Tuning a nanobody against a diguanylate cyclase

The surface this nanobody covered was part helix and part loop. The helices offered a phenylalanine and several small side chains, the neighboring loop was rich in proline and other nonpolar residues, and a few charged groups lay around the edge. The target was a diguanylate cyclase from Bilophila wadsworthia, and the binder was a single antibody domain of 120 residues.

Target sequence: MTGLQRDTLTRRLRLAHRDLKRRAEHDGLTGLLTRNALVRRLKPVLAGERAFFLGIMDIDDFRGINDTFGHSAGDVVLRRMGAVLQEQLGDADMASRIGGGEFVFVMPGIVGKESAESLLPRICAASFTHEDVPCPISVSIGFAAFPNDGAAFEVLHKEAGKALYHAKRQGKRQCAFYGELPEPCPAP

Starting nanobody: DVQLVESGGGLVQAGGSLGLSCAASGTISSKNIMGWYRQAPGKQREMVATSASNGYTKYADSAKGRFTISRDNAKNTVYLQMNSLKPEDTAVYYCNYFYLSSEEILRFYWGQGTQVTVSS

Here is the predicted structure of the unmutated complex.
Amino acid sequence: MTGLQRDTLTRRLRLAHRDLKRRAEHDGLTGLLTRNALVRRLKPVLAGERAFFLGIMDIDDFRGINDTFGHSAGDVVLRRMGAVLQEQLGDADMASRIGGGEFVFVMPGIVGKESAESLLPRICAASFTHEDVPCPISVSIGFAAFPNDGAAFEVLHKEAGKALYHAKRQGKRQCAFYGELPEPCPAP
Amino acid sequence: DVQLVESGGGLVQAGGSLGLSCAASGTISSKNIMGWYRQAPGKQREMVATSASNGYTKYADSAKGRFTISRDNAKNTVYLQMNSLKPEDTAVYYCNYFYLSSEEILRFYWGQGTQVTVSS
Repeated sequence: MTGLQRDTLTRRLRLAHRDLKRRAEHDGLTGLLTRNALVRRLKPVLAGERAFFLGIMDIDDFRGINDTFGHSAGDVVLRRMGAVLQEQLGDADMASRIGGGEFVFVMPGIVGKESAESLLPRICAASFTHEDVPCPISVSIGFAAFPNDGAAFEVLHKEAGKALYHAKRQGKRQCAFYGELPEPCPAP
Repeated sequence: DVQLVESGGGLVQAGGSLGLSCAASGTISSKNIMGWYRQAPGKQREMVATSASNGYTKYADSAKGRFTISRDNAKNTVYLQMNSLKPEDTAVYYCNYFYLSSEEILRFYWGQGTQVTVSS
């Protein structure tokens, strides 16, 4: 094997390894990042000083869709939600499906509550409607703010989950913010 | 395609009752969710009640205890009985038909809407 052939093979192996790594970093159903890939990409962001919201989005009544239409229908909904999230996210943003009908996302540079809240109607409008006709499928979103609500992913994720639970208890199809909950989260 | 024909809207005094009906025709799926949504001026359309073809029903908190959804699968018709009506129930009420097509495409259809006005 010549030095040129060895160099070519080395480049091919590196490209194949990078492609395999990228495939392992993405959810096969939605094309979004895996949970582990998102956590890994968040490490340098959490080490920085740029504020952002961490959001957890859940498809309202996802079990009812599966029970009525079967799991393949649930998969159609999940694929559509993943595609809509990718469409709504910029290059610096990231999203992952963490299980069932739940998605986690980070949008660096979102300034203020109103910008974060606008995501919910955009997702609903883009998912299953054409033009201005409302979608009968809805989502609920819980938000936690870095760094005001915490500095670690696990803390922010837990806090956003509590905000999500509040949004669902208040009637679903809405957002809630951890820092605005009526009672601070008690220690587990 | 599915066509939805709504009926039963109107003017009623607070505390009164009103029944809505919605019949679906056209390309009917045996697996579907039919329901009632409402939209007040300047507000987003919100779910009121849904009835799945498998018998599962769901109510908004604002409707629970006052409204009853029912369906007749043979007629592809859903009904909403509204009791103890309040002025805040004033809205245009829309029938919705939701199903997964044989091509695995989610499809939904809306009726034209029927006005419900509850005077104080």

All structures and binding changes came from computer predictions, not from lab measurements. Residues are numbered sequentially along each chain, without an antibody numbering scheme. A script chose the substitutions, mostly in the binding loops CDR1, CDR2 and CDR3, and each mutant was built on the running best and compared with it.

The first mutant, I33N, replaced a CDR1 isoleucine that rested against the target's Thr68 and Phe69. The predicted outcome was a loss of binding. The mutant could not be placed reliably on the target. Asparagine is close to isoleucine in size but polar, so it probably made a poor partner for the phenylalanine ring.

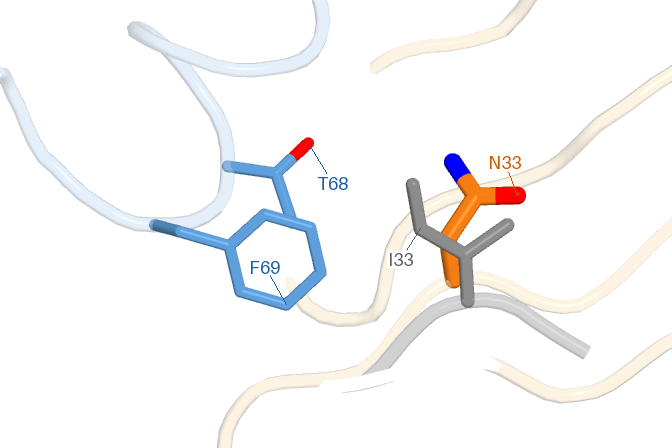
I33N beside target Thr68 and Phe69, with the old side chain in gray, the new one in orange and target residues in blue. Throughout, dashed lines are the polar contacts of just the one model drawn; the discussion ignores those that don't recur across predictions.

F98W enlarged a CDR3 phenylalanine that touched target Phe69, Pro136 and Ile137, spanning helix and loop. In simulations, this mutant was predicted to bind about as favorably as the running best and was not kept. Tryptophan held the same partners and also reached target Ile65, which suggested room for a larger ring but little reward for it.

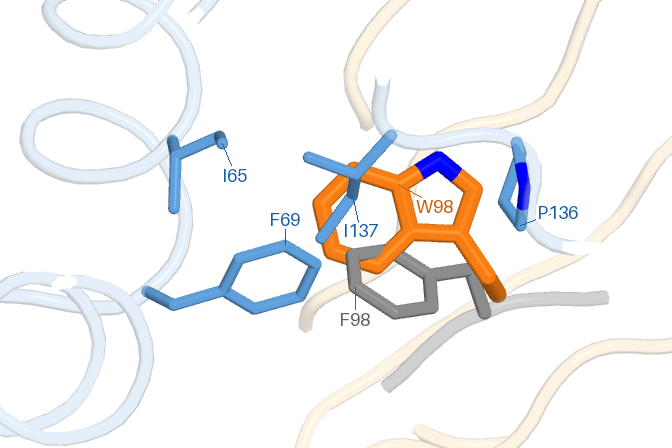
F98W with target Ile65, Phe69, Pro136 and Ile137.

Another CDR3 substitution, F108H, changed a phenylalanine lying along target Phe128, Thr129, Cys135 and Pro136. The result for predicted binding was a decline. No dependable arrangement of the complex emerged. Histidine's smaller, more polar ring may have covered this nonpolar loop less well.

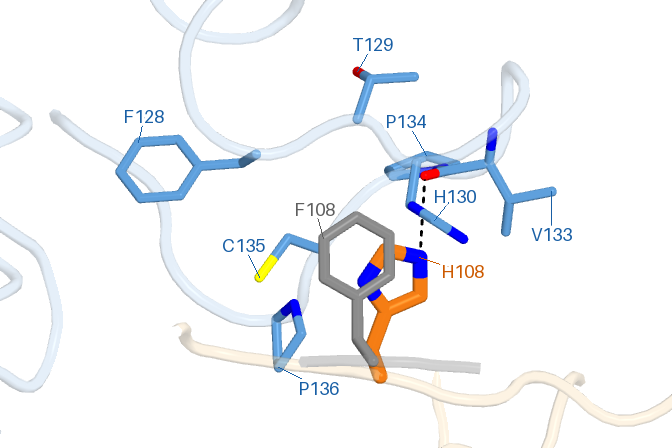
F108H with target Phe128, His130, Pro134, Pro136 and their neighbors.

I33K+F98V altered two binder residues that shared target Phe69, with Ile33 also touching Thr68 and Phe98 touching Pro136 and Ile137. Modelled binding deteriorated sharply, and the binder's position became uncertain. A charge beside the target's ring and a shorter side chain at 98 could each have hurt, but their effects could not be separated.

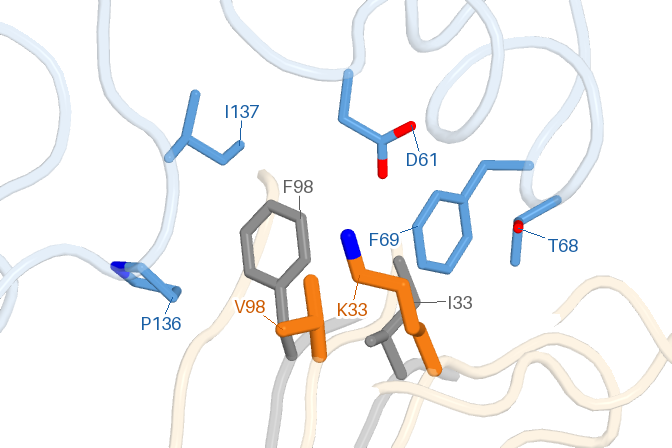
I33K+F98V with target Asp61, Thr68, Phe69, Pro136 and Ile137.

L100I moved the branch point of a CDR3 leucine that touched Ala73 on a target helix. The computed outcome was no real change in binding, so the starting design remained the running best. Isoleucine kept Ala73 and added target Phe69, but so similar a side chain apparently did much the same job.

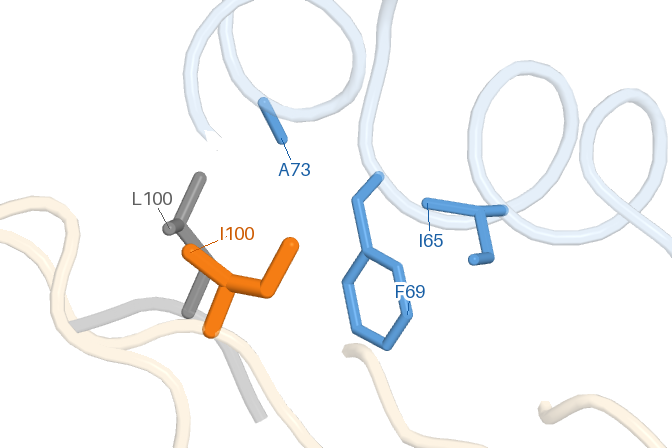
L100I with target Ile65, Phe69 and Ala73.

L100F+F108W enlarged both the leucine on target Ala73 and the phenylalanine on target Phe128, Thr129, Cys135 and Pro136. In simulations, the mutant was predicted to bind more favorably, and it became the running best. The binder's Phe100 now reached target Ile65, Phe69, Val76 and Val77 as well as Ala73. Its Trp108 kept the old loop contacts, added target His130, Val133 and Pro134, and hydrogen bonded to the backbone of the latter two.

Elsewhere, binder Leu106 picked up target Ile137, while binder Arg45 left target Pro134. Broader coverage of nonpolar surface and the new hydrogen bonds plausibly explained the gain, though neither substitution could be credited alone.

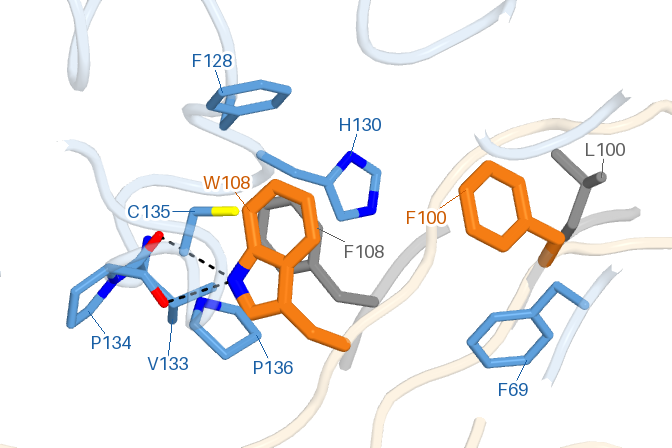
L100F+F108W with target Phe69, Phe128, His130 and Val133 through Pro136.

In CDR2, A52N replaced an alanine that sat against target Thr68. Predicted binding showed essentially no change, and alanine stayed. The asparagine formed a hydrogen bond to Thr68, but binder Ile33 lost touch with that threonine and binder Trp110 with target Pro136. The gain and the losses may have cancelled.

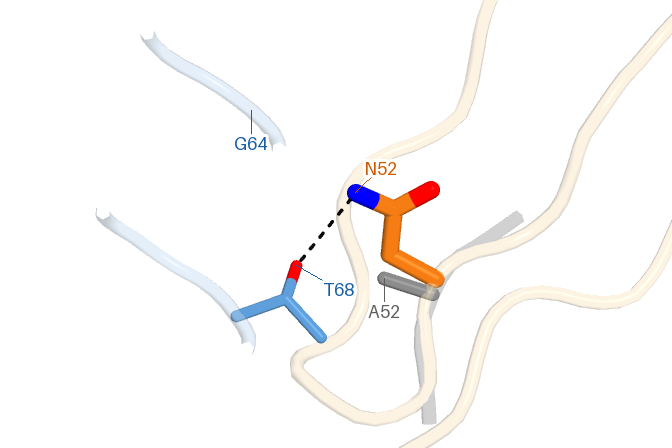
A52N with target Gly64 and Thr68.

F98D put aspartate in place of the ring that now touched target Ile65, Phe69, Pro136 and Ile137. Computed binding deteriorated greatly, leaving no trustworthy model of the complex. Burying a carboxylate means stripping away its water, and these nonpolar neighbors probably offered nothing in return.

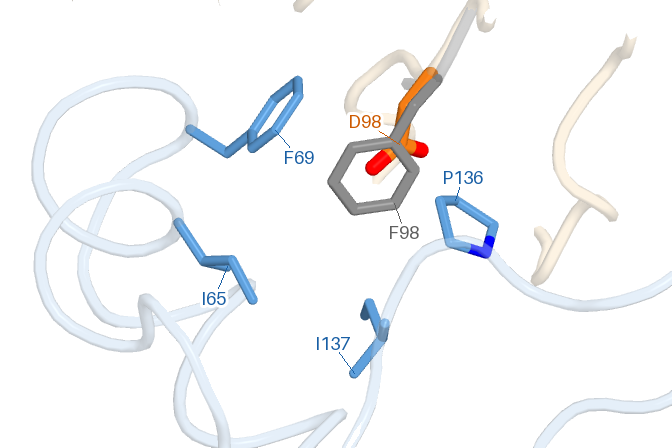
F98D laid onto the earlier design's pose, with target Ile65, Phe69, Pro136 and Ile137.

F98T+W108L exchanged that same phenylalanine along with the tryptophan stretched over the target loop from Phe128 to Pro136. The predicted outcome was a large loss of binding. New contacts could not be assigned with confidence. Shrinking both side chains likely left much of the nonpolar surface uncovered, though the share due to each was unknown.

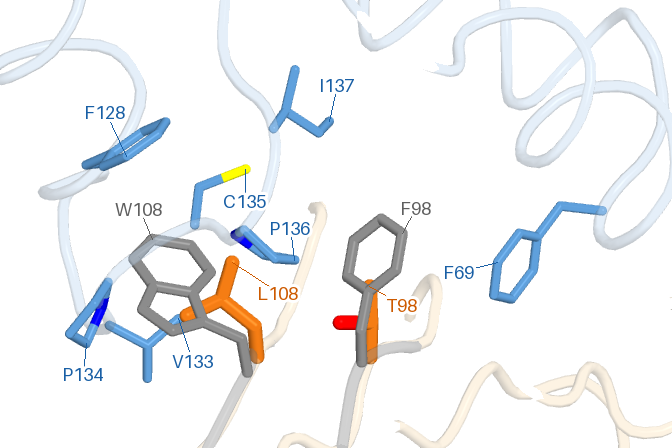
F98T+W108L with target Phe69, Phe128 and Val133 through Ile137.

N96H+F98Y changed a CDR3 asparagine touching target Pro136 and added a hydroxyl to the ring among target Ile65, Phe69, Pro136 and Ile137. In simulations, the mutant's predicted binding roughly matched that of the running best, and the pair was set aside. His96 stayed on Pro136, while Tyr98 kept Phe69 and Pro136 but lost both isoleucines. Retaining a large side chain at 98 may have been enough.

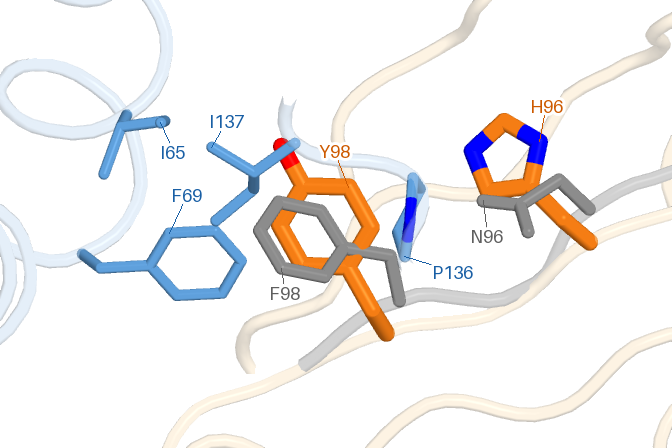
N96H+F98Y with target Ile65, Phe69, Pro136 and Ile137.

Next door in CDR3, Y99M replaced a tyrosine that leaned on target Phe69. The result for modelled binding was no appreciable change, and tyrosine was retained. Methionine only grazed Phe69, suggesting that close ring contact from this position was dispensable.

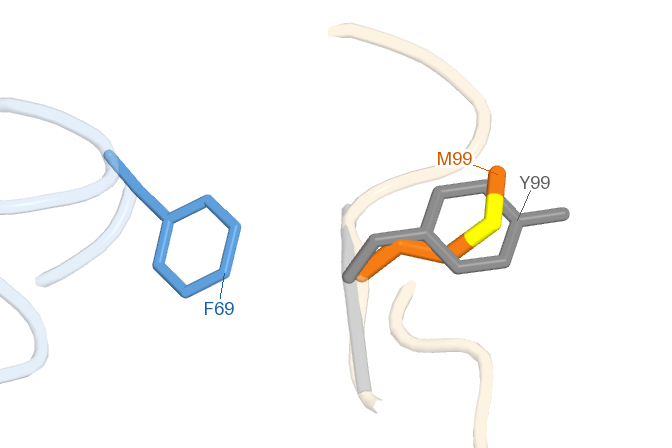
Y99M with target Phe69.

W108E swapped in glutamate for the tryptophan that covered the target loop and hydrogen bonded to its Val133 and Pro134 backbone. Predicted binding deteriorated severely, with no reliable placement of the binder. Glutamate probably failed in two ways, removing a broad flat surface and bringing charge to a largely nonpolar patch.

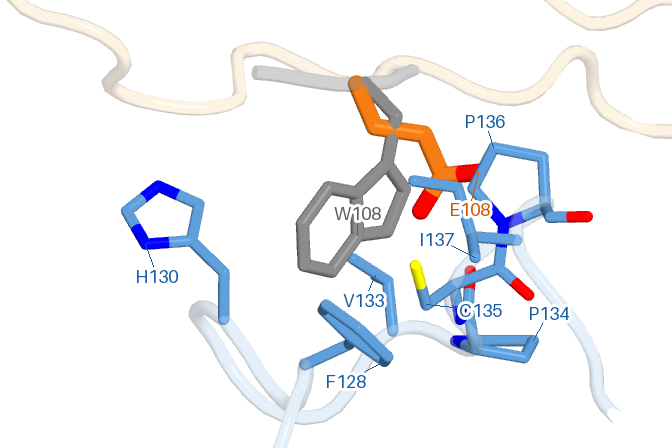
W108E laid onto the earlier design's pose, with target Phe128, His130 and Val133 through Ile137.

L106Q changed a CDR3 leucine nestled against target Phe128 and Ile137. The computed outcome was a large loss of binding, and the geometry of the complex was left in doubt. Glutamine carries no charge, so even a neutral polar group seemed unwelcome between these greasy side chains.

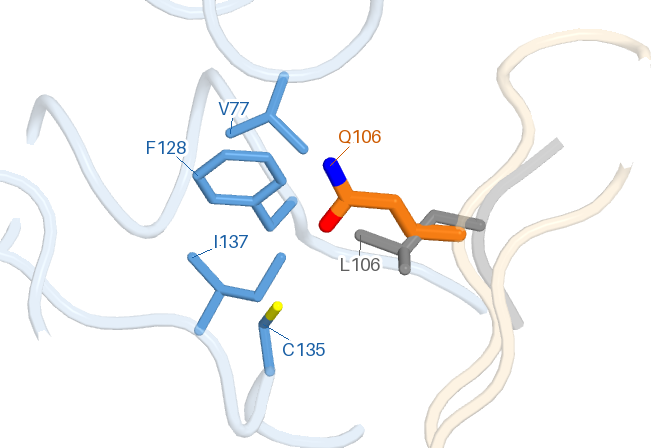
L106Q laid onto the earlier design's pose, with target Val77, Phe128, Cys135 and Ile137.

Y99D substituted aspartate for the tyrosine beside target Phe69. In simulations, this mutant was predicted to bind far less favorably than the running best and had no well-defined position on the target. Since methionine had been tolerated here, losing the ring was an unlikely explanation by itself. The short, charged side chain may have been costly near Phe69, or may have disturbed the shape of CDR3.

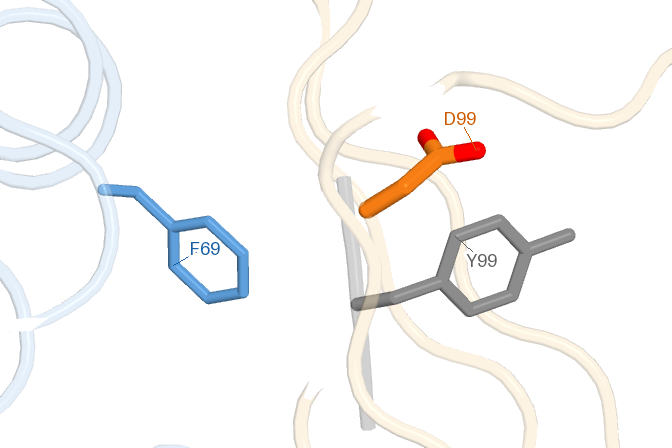
Y99D with target Phe69.

The pair I33L+L106V changed the isoleucine on target Thr68 and Phe69 and the leucine on target Phe128 and Ile137. The result for predicted binding was a decline. Leu33 kept only Phe69, while Val106 lost Phe128 and scarcely reached Ile137. Both substitutions preserved nonpolar character, so shape or reach probably mattered at one or both positions.

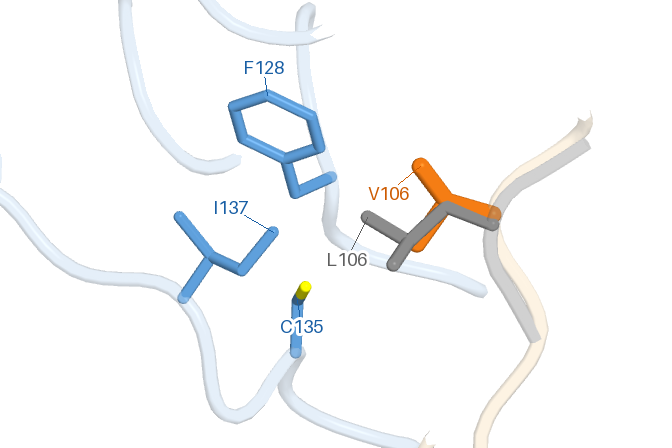
L106V with target Phe128, Cys135 and Ile137.

K58N replaced a CDR2 lysine that formed a salt bridge with target Asp61 and also lay close to target Lys172. Modelled binding improved greatly, and the mutant became the running best. Asn58 hydrogen bonded to target Asp61, and the binder's own Asp61 gained a salt bridge to target Arg169. The neutral amide likely relieved repulsion between the two lysines while preserving a polar link. A salt bridge has to be judged together with the other charges around it.

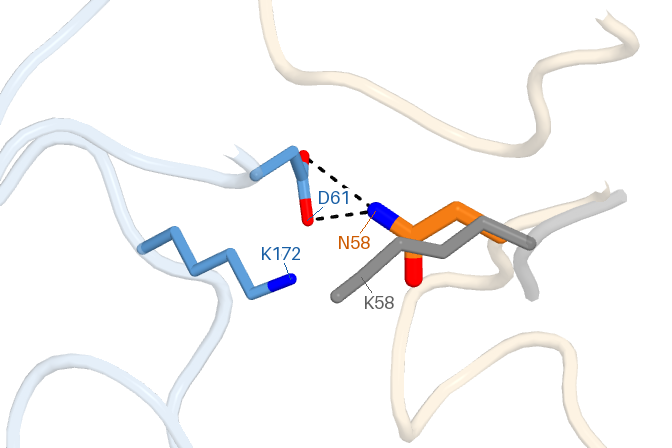
K58N with target Asp61 and Lys172.

F98M put a flexible methionine in place of the ring touching target Phe69, Pro136 and Ile137. The predicted outcome was a gain in binding, and the substitution was carried forward. Met98 kept Pro136 and Ile137 but gave up Phe69, and binder Phe100 lost target Ile65 and Val77. These contacts did not explain the gain, although a pliable nonpolar chain may have fitted the loop with less strain.

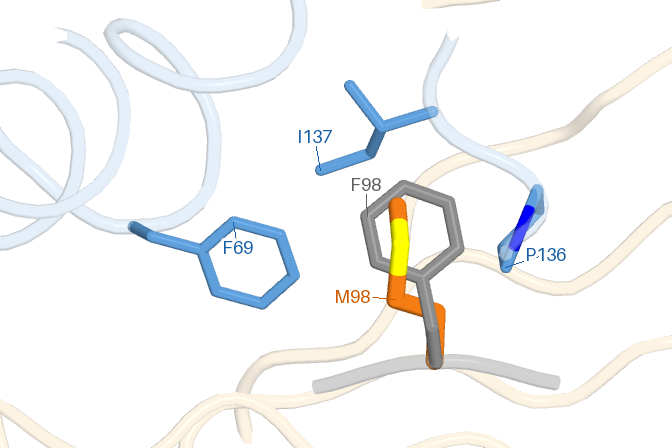
F98M with target Phe69, Pro136 and Ile137.

S29P changed a CDR1 serine that had no consistent contact with the target. In simulations, the mutant was predicted to bind about as favorably as the running best and was not adopted. Proline made no lasting contact either, which probably explained the indifference. Farther away, binder Glu104 traded its contact with target Val76 for a hydrogen bond to target Ser72.

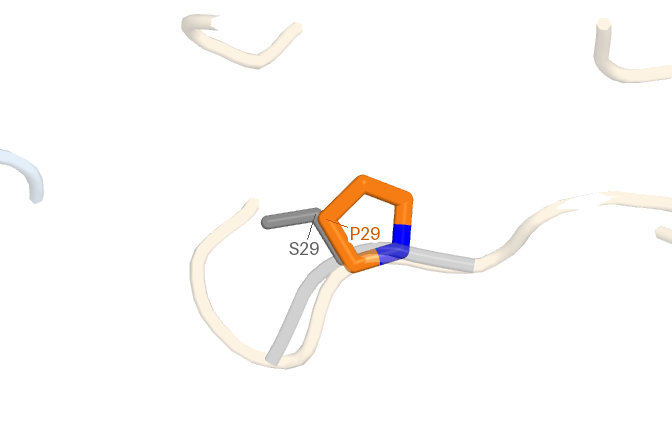
S29P, with no target residue near enough to be drawn.

The best design overall carried K58N+F98M+L100F+F108W. It was predicted to bind far better than the starting nanobody, and its interface was modelled with confidence.

Final nanobody: DVQLVESGGGLVQAGGSLGLSCAASGTISSKNIMGWYRQAPGKQREMVATSASNGYTNYADSAKGRFTISRDNAKNTVYLQMNSLKPEDTAVYYCNYMYFSSEEILRWYWGQGTQVTVSS

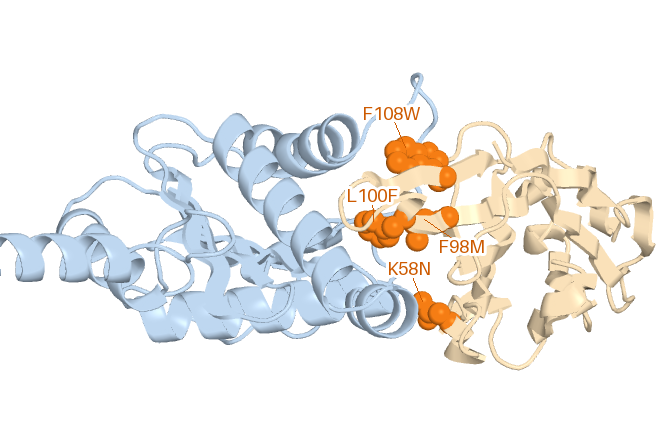
The whole final complex, with the target in pale blue, the binder in pale orange and side chains that differ from the start as orange spheres.

Taken together, the predictions favored a binder whose CDR3 spread substantial nonpolar side chains across both helix and loop. Phe100 on the target's Phe69, Ala73 and Val76 did well in combination with Trp108, which covered the loop and hydrogen bonded to its backbone alongside framework Trp110. Position 106 suited leucine, against target Phe128 and Ile137. Position 98 accepted aromatic rings but did best with methionine, against target Pro136 and Ile137. Outside CDR3, the predictions favored isoleucine at 33, beside target Thr68 and Phe69, and a neutral hydrogen bonding residue at 58, facing target Asp61.

They disfavored negative charge at binder positions 98, 99 and 108, polar replacements at 33, 106 and 108, and a lysine at 58 near the target's Lys172. Mutants that shrank the main nonpolar side chains to valine, threonine or leucine also fared poorly, though each of those substitutions came paired with another. Extra contacts alone did not ensure better predicted binding: the favored design matched nonpolar shapes at the center of the site and avoided like charges at its edge.